The binder covers a surface that runs from a loop near the target's N-terminus, across short strands, to a helix bearing an exposed phenylalanine. The target is small ribosomal subunit protein uS19m from Basidiomycota, and the binder is an antibody Fv. Every structure here is a model, and every verdict on binding is a prediction drawn from it.

Target sequence: MAQAMRTNTPIRTNARACTILPNFVGLKFLVHNGKNHVPISITDEMVGHKLGEFAPTRKRFSFRQTKNK

Starting Fv: VH: EVQLVESGGGLVQPGGSLRLSCAASGFTLSHYFMHWVRQAPGKGLEWVAEFMLSLEVYYYADSVKGRFTISADTSKNTAYLQMNSLRAEDTAVYYCARADVYRTRPSVQLVIAYWGQGTLVTVSS VL: DIQMTQSPSSLSASVGDRVTITCRASQSISSRLAWYQQKPGKAPKLLIYSASSLQSGVPSRFSGSRSGTDFTLTISSLQPEDFATYYCQQYYSLPLTFGQGTKVEIK

Modelled complex:
């Protein structure tokens, strides 16, 4: 997999249950959601959450689409 | 103190198998990007594999893909390199190494920073 | 795969000399290049990361630079303890690749 590059290049993973650790901050991932790999950039606020929380398995309704009144 | 200790090297015949160990102390092995790097006697360094246990990340060099497999016992803070179908060209000192995150402007970088002492694998008739 | 070509393969120099080792990448790797020092019978030691950033604890006589795909390690005043083999290594993409090494010998 020639696409497994260092920082600023997404790291592919299926480990949705992985707890985001402080030493991940600034890394970029491609997280599998059951169908596709979702690009995720790790920030300080994400530490302690599960990686899969940021790669949902279903499309979300956008409140902007329903609230652009 | 960060320490990495490889073991399990030895003499093996072509086609044989050997399992190397990488025992880590001073840090939780499963939380860091780790590598295996080898060096044939009198030769340069060759990357073998990258792994990150918590992320289930495993990448292997083409020269070893399908023959080498990484596993771990997290209760012992130890990773293993299972080497099957060994060839003469696999003869080398094998190092396990830890990458650290370096926060340079404007990006972060993963750079191999800590190395074990290495263990010698000799594949010979 | 990205090839890293080091020059020279070996050199001899006197204590106090300025020593320059070069490494060329076969394609752009940005500044994702590290330099390692390896003494006989020992593991490599990180000297420089990000082409020019000095690792903690490494003497300031070591420096690194980049011009396009050409990278340089410089030892401003060679010391007896600098007798070693030096490797460049790109970490832009997998597989990670090393230069073939440069052996520095003290006259």
């Amino acid at each position: 997999m020639a696409q497994a590059m260092r920082t600023n290049t997404p790291i592919r993973t299926n480990a949705r249950a992985c707890t985001i650790l402080p030493n991940f901050v600034g890394l970029k991932f491609l997280v599998h959601n059951g169908k596709n790999h979702v690009p995720i950039s790790i920030t300080d606020e994400m530490v302690g959450h599960k990686l899969g929380e940021f790669a949902p398995t279903r499309k979300r309704f956008s409140f902007r689409q329903t609230k652009n009144k | 103190e960060v320490q990495l200790v490889e073991s399990g090297g030895g003499l093996v015949q072509p086609g044989g198998s050997l399992r190397l160990s990488c025992a880590a102390s001073g840090f939780t092995l499963s939380h860091y990007f780790m590598h295996w790097v080898r060096q044939a006697p009198g030769k340069g360094l060759e990357w073998v594999a990258e792994f990150m246990l918590s992320l289930e990340v495993y990448y292997y060099a083409d020269s070893v893909k399908g023959r080498f497999t990484i596993s771990a016992d997290t209760s012992k803070n130890t990773a293993y390199l299972q080497m099957n179908s060994l060839r003469a060209e696999d003869t080398a000192v094998y190092y396990c190494a830890r990458a650290d995150v370096y926060r340079t402007r404007p990006s972060v970088q993963l750079v191999i920073a800590y190395w074990g002492q290495g263990t010698l694998v000799t594949v010979s008739s | 795969d990205i090839q890293m070509t080091q020059s020279p393969s070996s050199l001899s120099a006197s204590v106090g000399d300025r020593v320059t080792i070069t490494c060329r990448a076969s394609q752009s790797i940005s500044s994702r290049l590290a330099w390692y020092q390896q003494k006989p019978g020992k593991a490599p030691k990180l000297l420089i990361y990000s082409a020019s950033s000095l690792q903690s604890g490494v003497p300031s006589r070591f420096s690194g630079s980049r011009s396009g795909t050409d990278f340089t390690l410089t030892i401003s005043s060679l010391q007896p303890e600098d007798f070693a083999t030096y490797y460049c290594q790109q970490y832009y993409s997998l597989p990670l690749t090393f230069g073939q090494g440069t052996k520095v010998e003290i006259k």

Numbering is sequential along each chain, not by an antibody scheme. Binder residues carry VH or VL; all others are the target's. Each step mutates the incumbent, the best design so far.

## Step 1: VH 55 and VH 110

VH leucine 55 to valine is paired with VH leucine 110 to tyrosine. The former, in CDR-H2, nestles against Cys18, Phe24 and Phe29 and makes a backbone hydrogen bond to Thr13; the latter, in CDR-H3, rests on Leu27. Computed binding goes down sharply. No reliable pose emerges, so neither mutation can be singled out.

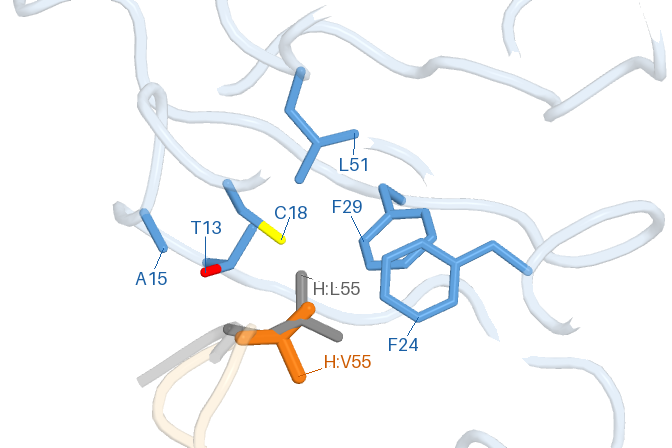
VH leucine 55 to valine near Cys18, Phe24 and Phe29, with the old side chain gray, the new one orange and target residues blue. Each close-up shows one of several predicted models, with close polar atoms joined by dashes; the discussion ignores those that don't recur across predictions.

## Step 2: VH 101 and VL 32

The mutations are VH valine 101 to threonine, at a residue grazing Asn23, and VL arginine 32 to tyrosine, at one lying against Thr7. The pair comes out ahead in the prediction and becomes the incumbent. VH Thr101 hydrogen-bonds to the Asn23 backbone and touches Leu27, while VL Tyr32 keeps the Thr7 contact. The added hydroxyl may help, as may removing a positive charge near Arg6.

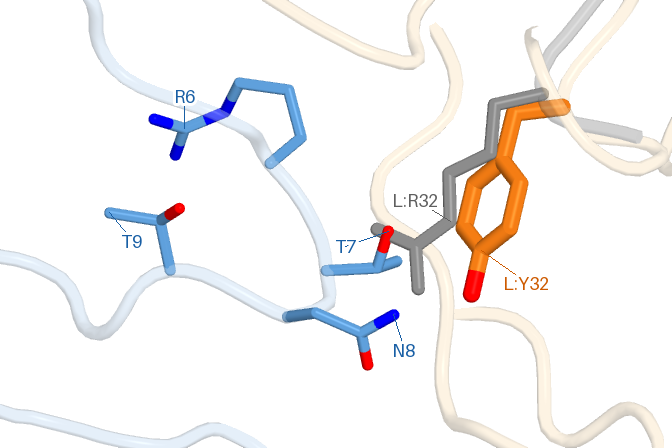
VL arginine 32 to tyrosine beside Arg6, Thr7 and Asn8.

## Step 3: VH 32 and VH 101

VH tyrosine 32 to arginine alters a residue that brushes Asn23. VH threonine 101 to histidine alters the one bonded to the Asn23 backbone and touching Leu27. Computed binding goes down. VH Arg32 stays marginal, and VH His101 keeps the hydrogen bond but leaves Leu27, while VH Arg103 loses its bond to the Val25 backbone. The ring may fit this spot less well.

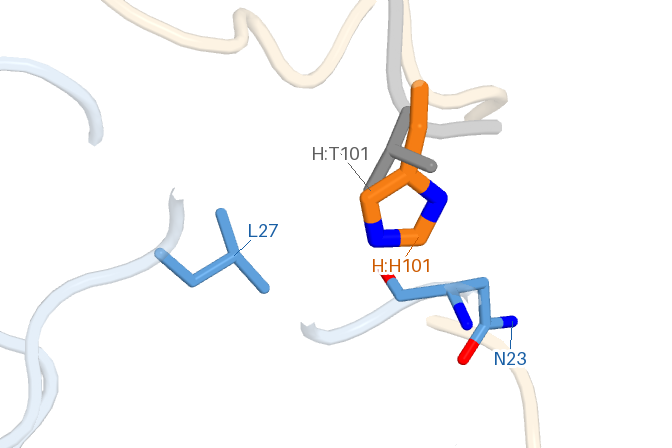
VH threonine 101 to histidine with Asn23 and Leu27.

## Step 4: VH 55 and VH 56

VH leucine 55 to threonine, at the Cys18, Phe24 and Phe29 patch, comes with VH glutamate 56 to phenylalanine, which replaces a contact with Ala15. The variant comes out far behind in the prediction. Its placement is uncertain, though a short polar side chain is plausibly a poor match for that nonpolar patch.

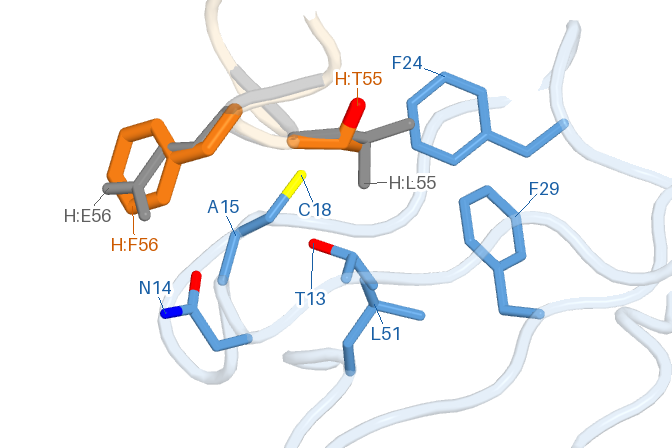
VH leucine 55 to threonine and VH glutamate 56 to phenylalanine near Ala15, Cys18 and Phe24.

## Step 5: VH 33 and VL 96

VH phenylalanine 33 to asparagine changes a ring that leans on Ile11; VL leucine 96 to phenylalanine changes a residue with no lasting target contact. The prediction puts this variant behind. Neither new side chain holds the target. VH Val57 picks up Ile11 and VH Tyr32 meets Asn23, but VH Leu55 slips from Phe24 toward Thr13, suggesting that the original ring helps seat its neighbours.

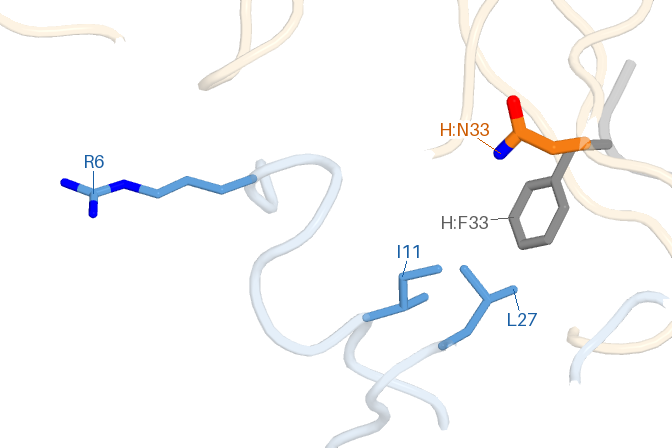
VH phenylalanine 33 to asparagine near Ile11 and Leu27.

## Step 6: VH 33 and VH 54

VH phenylalanine 33 to valine revisits the Ile11 contact, alongside VH serine 54 to leucine, where the serine skims Ala15 and Cys18. Computed binding goes down steeply. VH Leu54 reaches Cys18 and Leu21, and VL Tyr32 gains Asn8, but VH Val33 loses Ile11. Valine is probably too short, although the bulkier VH 54 may also be costly.

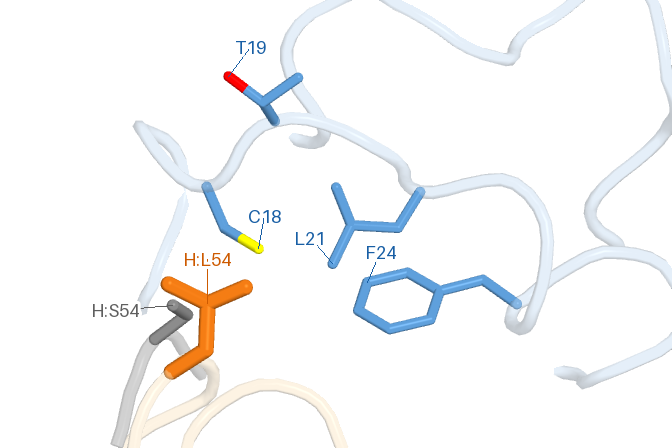
VH serine 54 to leucine beside Cys18, Leu21 and Phe24.

## Step 7: VH 55 and VL 93

VH leucine 55 to glycine removes the side chain facing Cys18, Phe24 and Phe29, and VL serine 93 to glycine removes one touching Met5. This design comes out behind in the prediction. The backbone bond to Thr13 survives and VH Val57 gains Ile11, but the nonpolar patch is vacated and VL Gly93 only grazes Arg6. Lost packing is a likely cost.

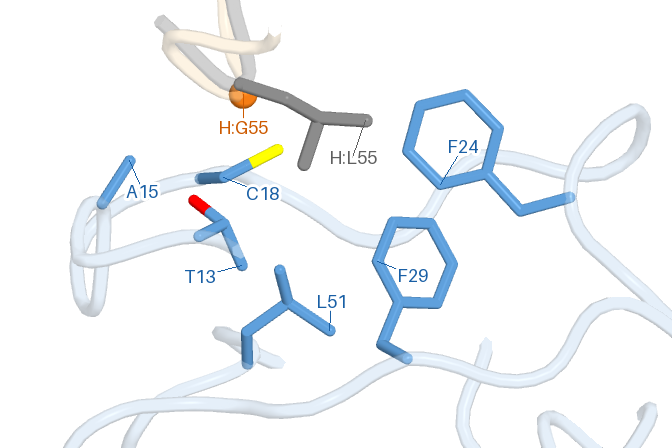
VH leucine 55 to glycine facing Thr13, Cys18, Phe24 and Phe29.

## Step 8: VH 52 and VL 92

VH methionine 52 to histidine changes a neighbour of Phe24. VL tyrosine 92 to aspartate changes a residue that covers Met5 and pairs backbone to backbone with Arg6. Computed binding goes up, and both mutations are carried forward. VH His52 still meets Phe24, and VL Asp92 keeps the backbone bond but releases Met5. A negative charge may suit this basic loop. VH Arg103 loses its Val25 bond here too, so that bond seems dispensable.

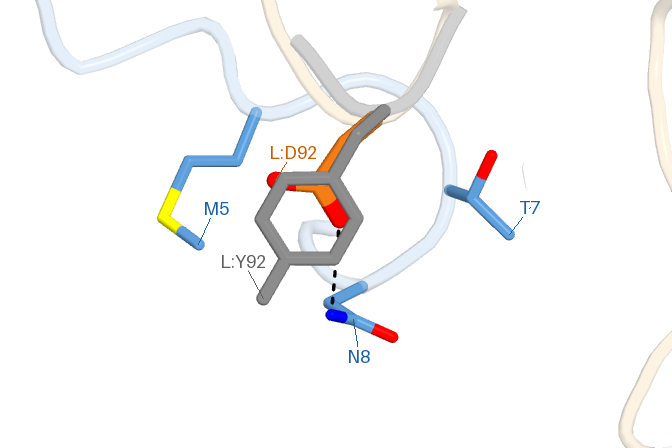
VL tyrosine 92 to aspartate near Met5, Thr7 and Asn8.

## Step 9: VH 55 and VL 91

VH leucine 55 to tyrosine, at the Phe24 patch, joins VL tyrosine 91 to serine, where the ring lightly touches Arg6 and Thr7. The result is far behind in the prediction. The model finds no dependable arrangement; tyrosine may be too large for the space leucine fills.

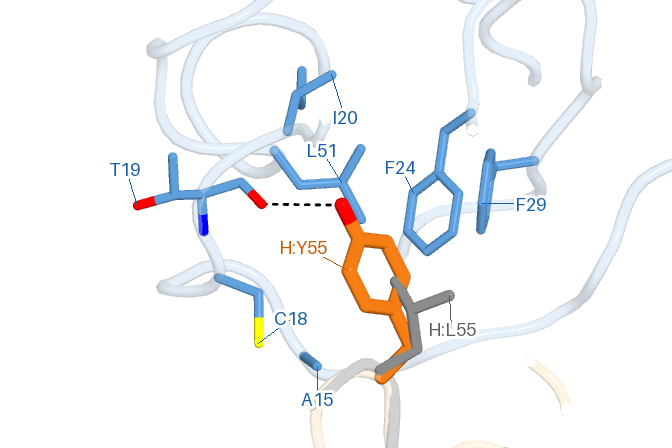
VH leucine 55 to tyrosine among Cys18, Phe24, Phe29 and Leu51.

## Step 10: VH 55 and VH 110

VH leucine 55 to tyrosine returns to the same patch, now with VH leucine 110 to phenylalanine at the Leu27 contact. Again computed binding goes down heavily, with no trustworthy pose. The shared tyrosine is the natural suspect, though it is never tested alone.

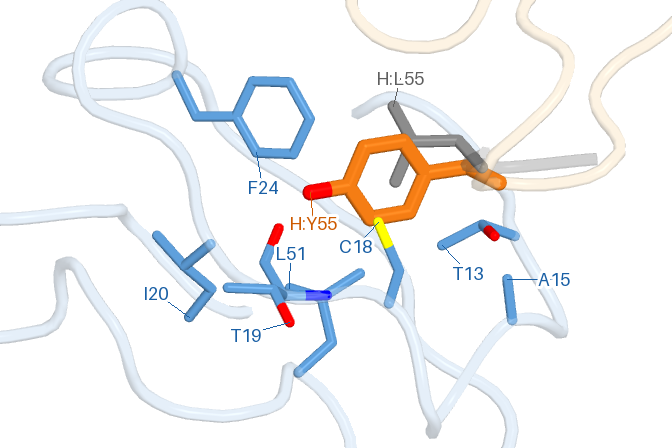
VH leucine 55 to tyrosine, laid onto the earlier design's pose, near Cys18, Phe24 and Leu51.

## Step 11: VH 50 and VL 96

VH glutamate 50 to glutamine neutralizes a residue salt-bridged to Arg6, while VL leucine 96 to tyrosine enlarges one without a steady target contact. The variant comes out ahead in the prediction and is the new incumbent. VH Gln50 lies against Met5, and VL Tyr96 still has no regular partner on the target. The contacts do not readily explain the gain; perhaps a neutral amide is cheaper to bury than a carboxylate.

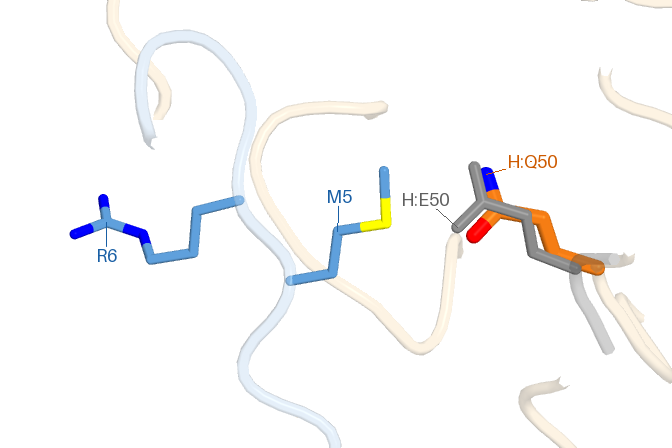
VH glutamate 50 to glutamine beside Met5 and Arg6.

## Step 12: VH 59 and VH 101

VH tyrosine 59 to asparagine replaces a ring resting on Met5. VH threonine 101 to isoleucine replaces a residue now only skirting Asn23 and Leu27. Computed binding goes down. VH Ile101 sits more snugly against both, but VH Asn59 loses the target, and uncovering Met5 may outweigh the added packing.

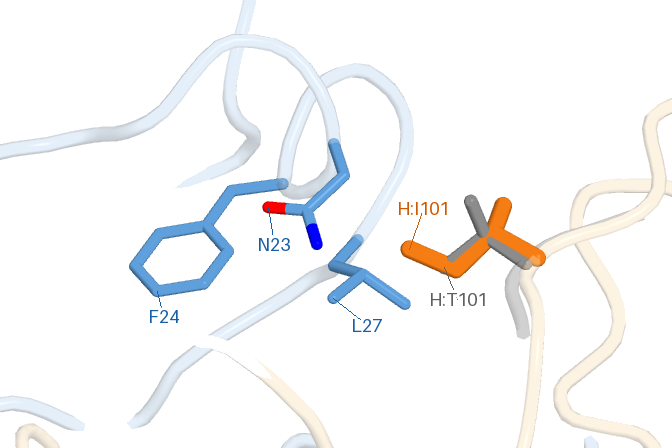
VH threonine 101 to isoleucine near Asn23, Phe24 and Leu27.

## Step 13: VH 101 and VH 110

VH threonine 101 to serine trims the light contact with Asn23 and Leu27, and VH leucine 110 to tyrosine changes the firmer one with Leu27. In the prediction, the pair comes out a long way behind. VH Ser101 merely brushes Asn23, yet VH Tyr110 keeps Leu27 and hydrogen-bonds to the Asn23 backbone. These contacts leave the drop unexplained, though every variant with a ring at VH 110 fares poorly.

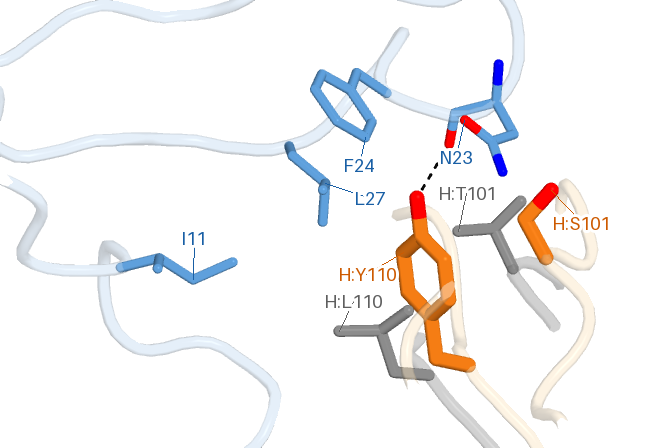
VH leucine 110 to tyrosine and VH threonine 101 to serine around Asn23 and Leu27.

## Step 14: VH 33 and VH 56

VH phenylalanine 33 to tryptophan, facing Ile11, accompanies VH glutamate 56 to leucine, facing Ala15. The modelled result comes out behind the incumbent. Both contacts persist, and VL Asp92 gains a backbone hydrogen bond to Thr7, so the cause is not evident. The indole may fit less neatly, or the basic target may favor keeping the glutamate.

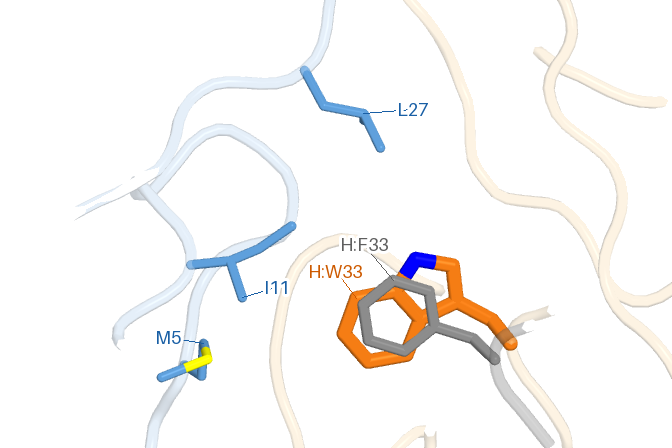
VH phenylalanine 33 to tryptophan near Met5, Ile11 and Leu27.

## Step 15: VL 92 and VL 93

VL aspartate 92 to lysine reverses a charge that now forms a salt bridge with Arg6, at a residue paired backbone to backbone with Thr7. VL serine 93 to glycine removes a side chain touching Arg6. Computed binding goes down. The pose shifts, leaving both new residues only glancing contacts. VH Leu110 loses Leu27 and VL Tyr32 loses Thr7, although VH Arg103 finds a salt bridge with Asp44. Repulsion from Arg6, perhaps with a looser CDR-L3, could account for this.

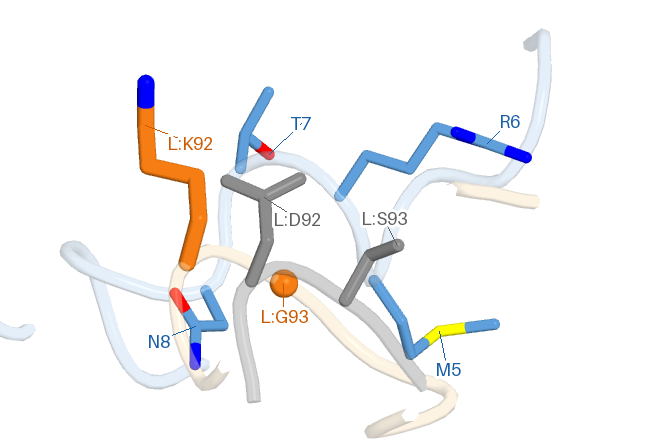
VL aspartate 92 to lysine and VL serine 93 to glycine along Met5, Arg6, Thr7 and Asn8.

## Step 16: VH 55 and VL 32

VH leucine 55 to valine, at the Phe24 patch, is combined with VL tyrosine 32 to leucine, at the Thr7 contact. The prediction places it far behind. VH Val55 retains all of leucine's partners, VL Leu32 moves to Asn8, and VL Tyr96 takes up Thr7. Valine may fill the patch less well, or the missing VL ring may matter; the contacts cannot decide.

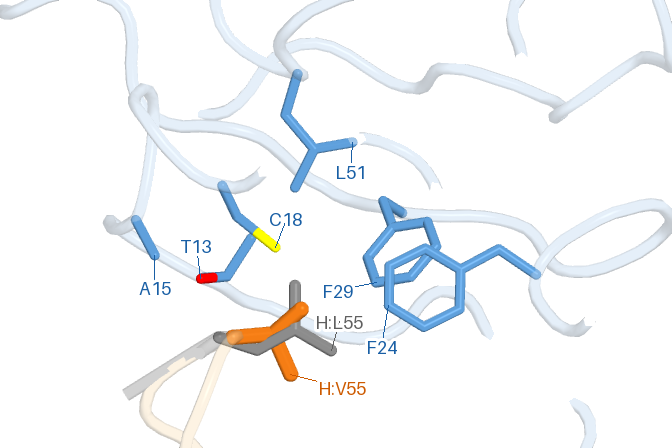
VH leucine 55 to valine against Thr13, Cys18, Phe24 and Phe29.

## Step 17: VH 110 and VL 94

VH leucine 110 to serine changes the residue on Leu27. VL leucine 94 to threonine changes one that holds Met5 by both packing and a backbone hydrogen bond. Computed binding goes down by a wide margin. Neither replacement stays in contact, probably because small polar side chains cannot cover these nonpolar partners.

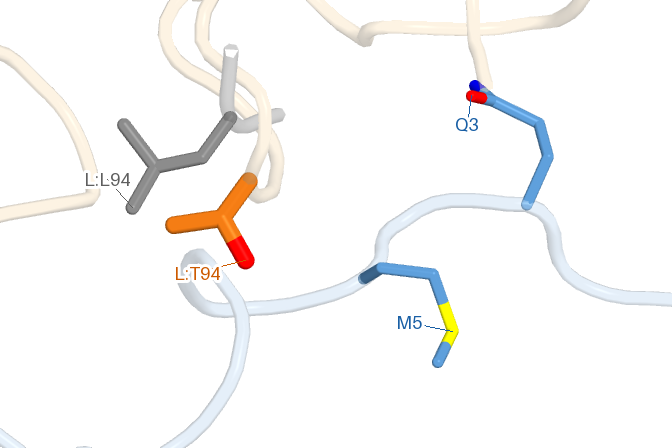
VL leucine 94 to threonine near Gln3 and Met5.

## What the target favors

The best design is the incumbent from step 11, far ahead of the start in the prediction and with a confidently modelled interface. It carries VH Gln50, VH His52, VH Thr101, VL Tyr32, VL Asp92 and VL Tyr96. These arrived in pairs, so their individual contributions are unknown.

Final Fv: VH: EVQLVESGGGLVQPGGSLRLSCAASGFTLSHYFMHWVRQAPGKGLEWVAQFHLSLEVYYYADSVKGRFTISADTSKNTAYLQMNSLRAEDTAVYYCARADTYRTRPSVQLVIAYWGQGTLVTVSS VL: DIQMTQSPSSLSASVGDRVTITCRASQSISSYLAWYQQKPGKAPKLLIYSASSLQSGVPSRFSGSRSGTDFTLTISSLQPEDFATYYCQQYDSLPYTFGQGTKVEIK

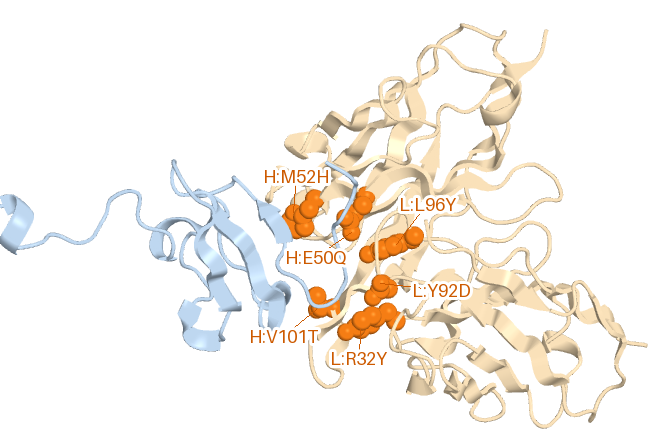
The whole final complex, with the target pale blue, the binder pale orange and side chains that differ from the start as orange spheres.

The predictions favor a fitted nonpolar centre: leucine at VH 55 against Cys18, Phe24 and Phe29, phenylalanine at VH 33 on Ile11, and leucine at VH 110 on Leu27. Histidine at VH 52 and threonine at VH 101 are accommodated alongside.

On the N-terminal loop, they favor covering Met5 with VH Tyr59, VL Leu94 and a neutral VH Gln50, meeting Arg6 with an acid at VL 92, and laying tyrosine at VL 32 against Thr7. CDR-L3 adds backbone hydrogen bonds to Met5 and Thr7.

They disfavor every replacement tried at VH 33, VH 55 and VH 110, whether smaller, larger or more polar, though each came with a second mutation. They also argue against a positive charge facing Arg6, glycine at VL 93, and small polar side chains where Met5 or Leu27 needs cover.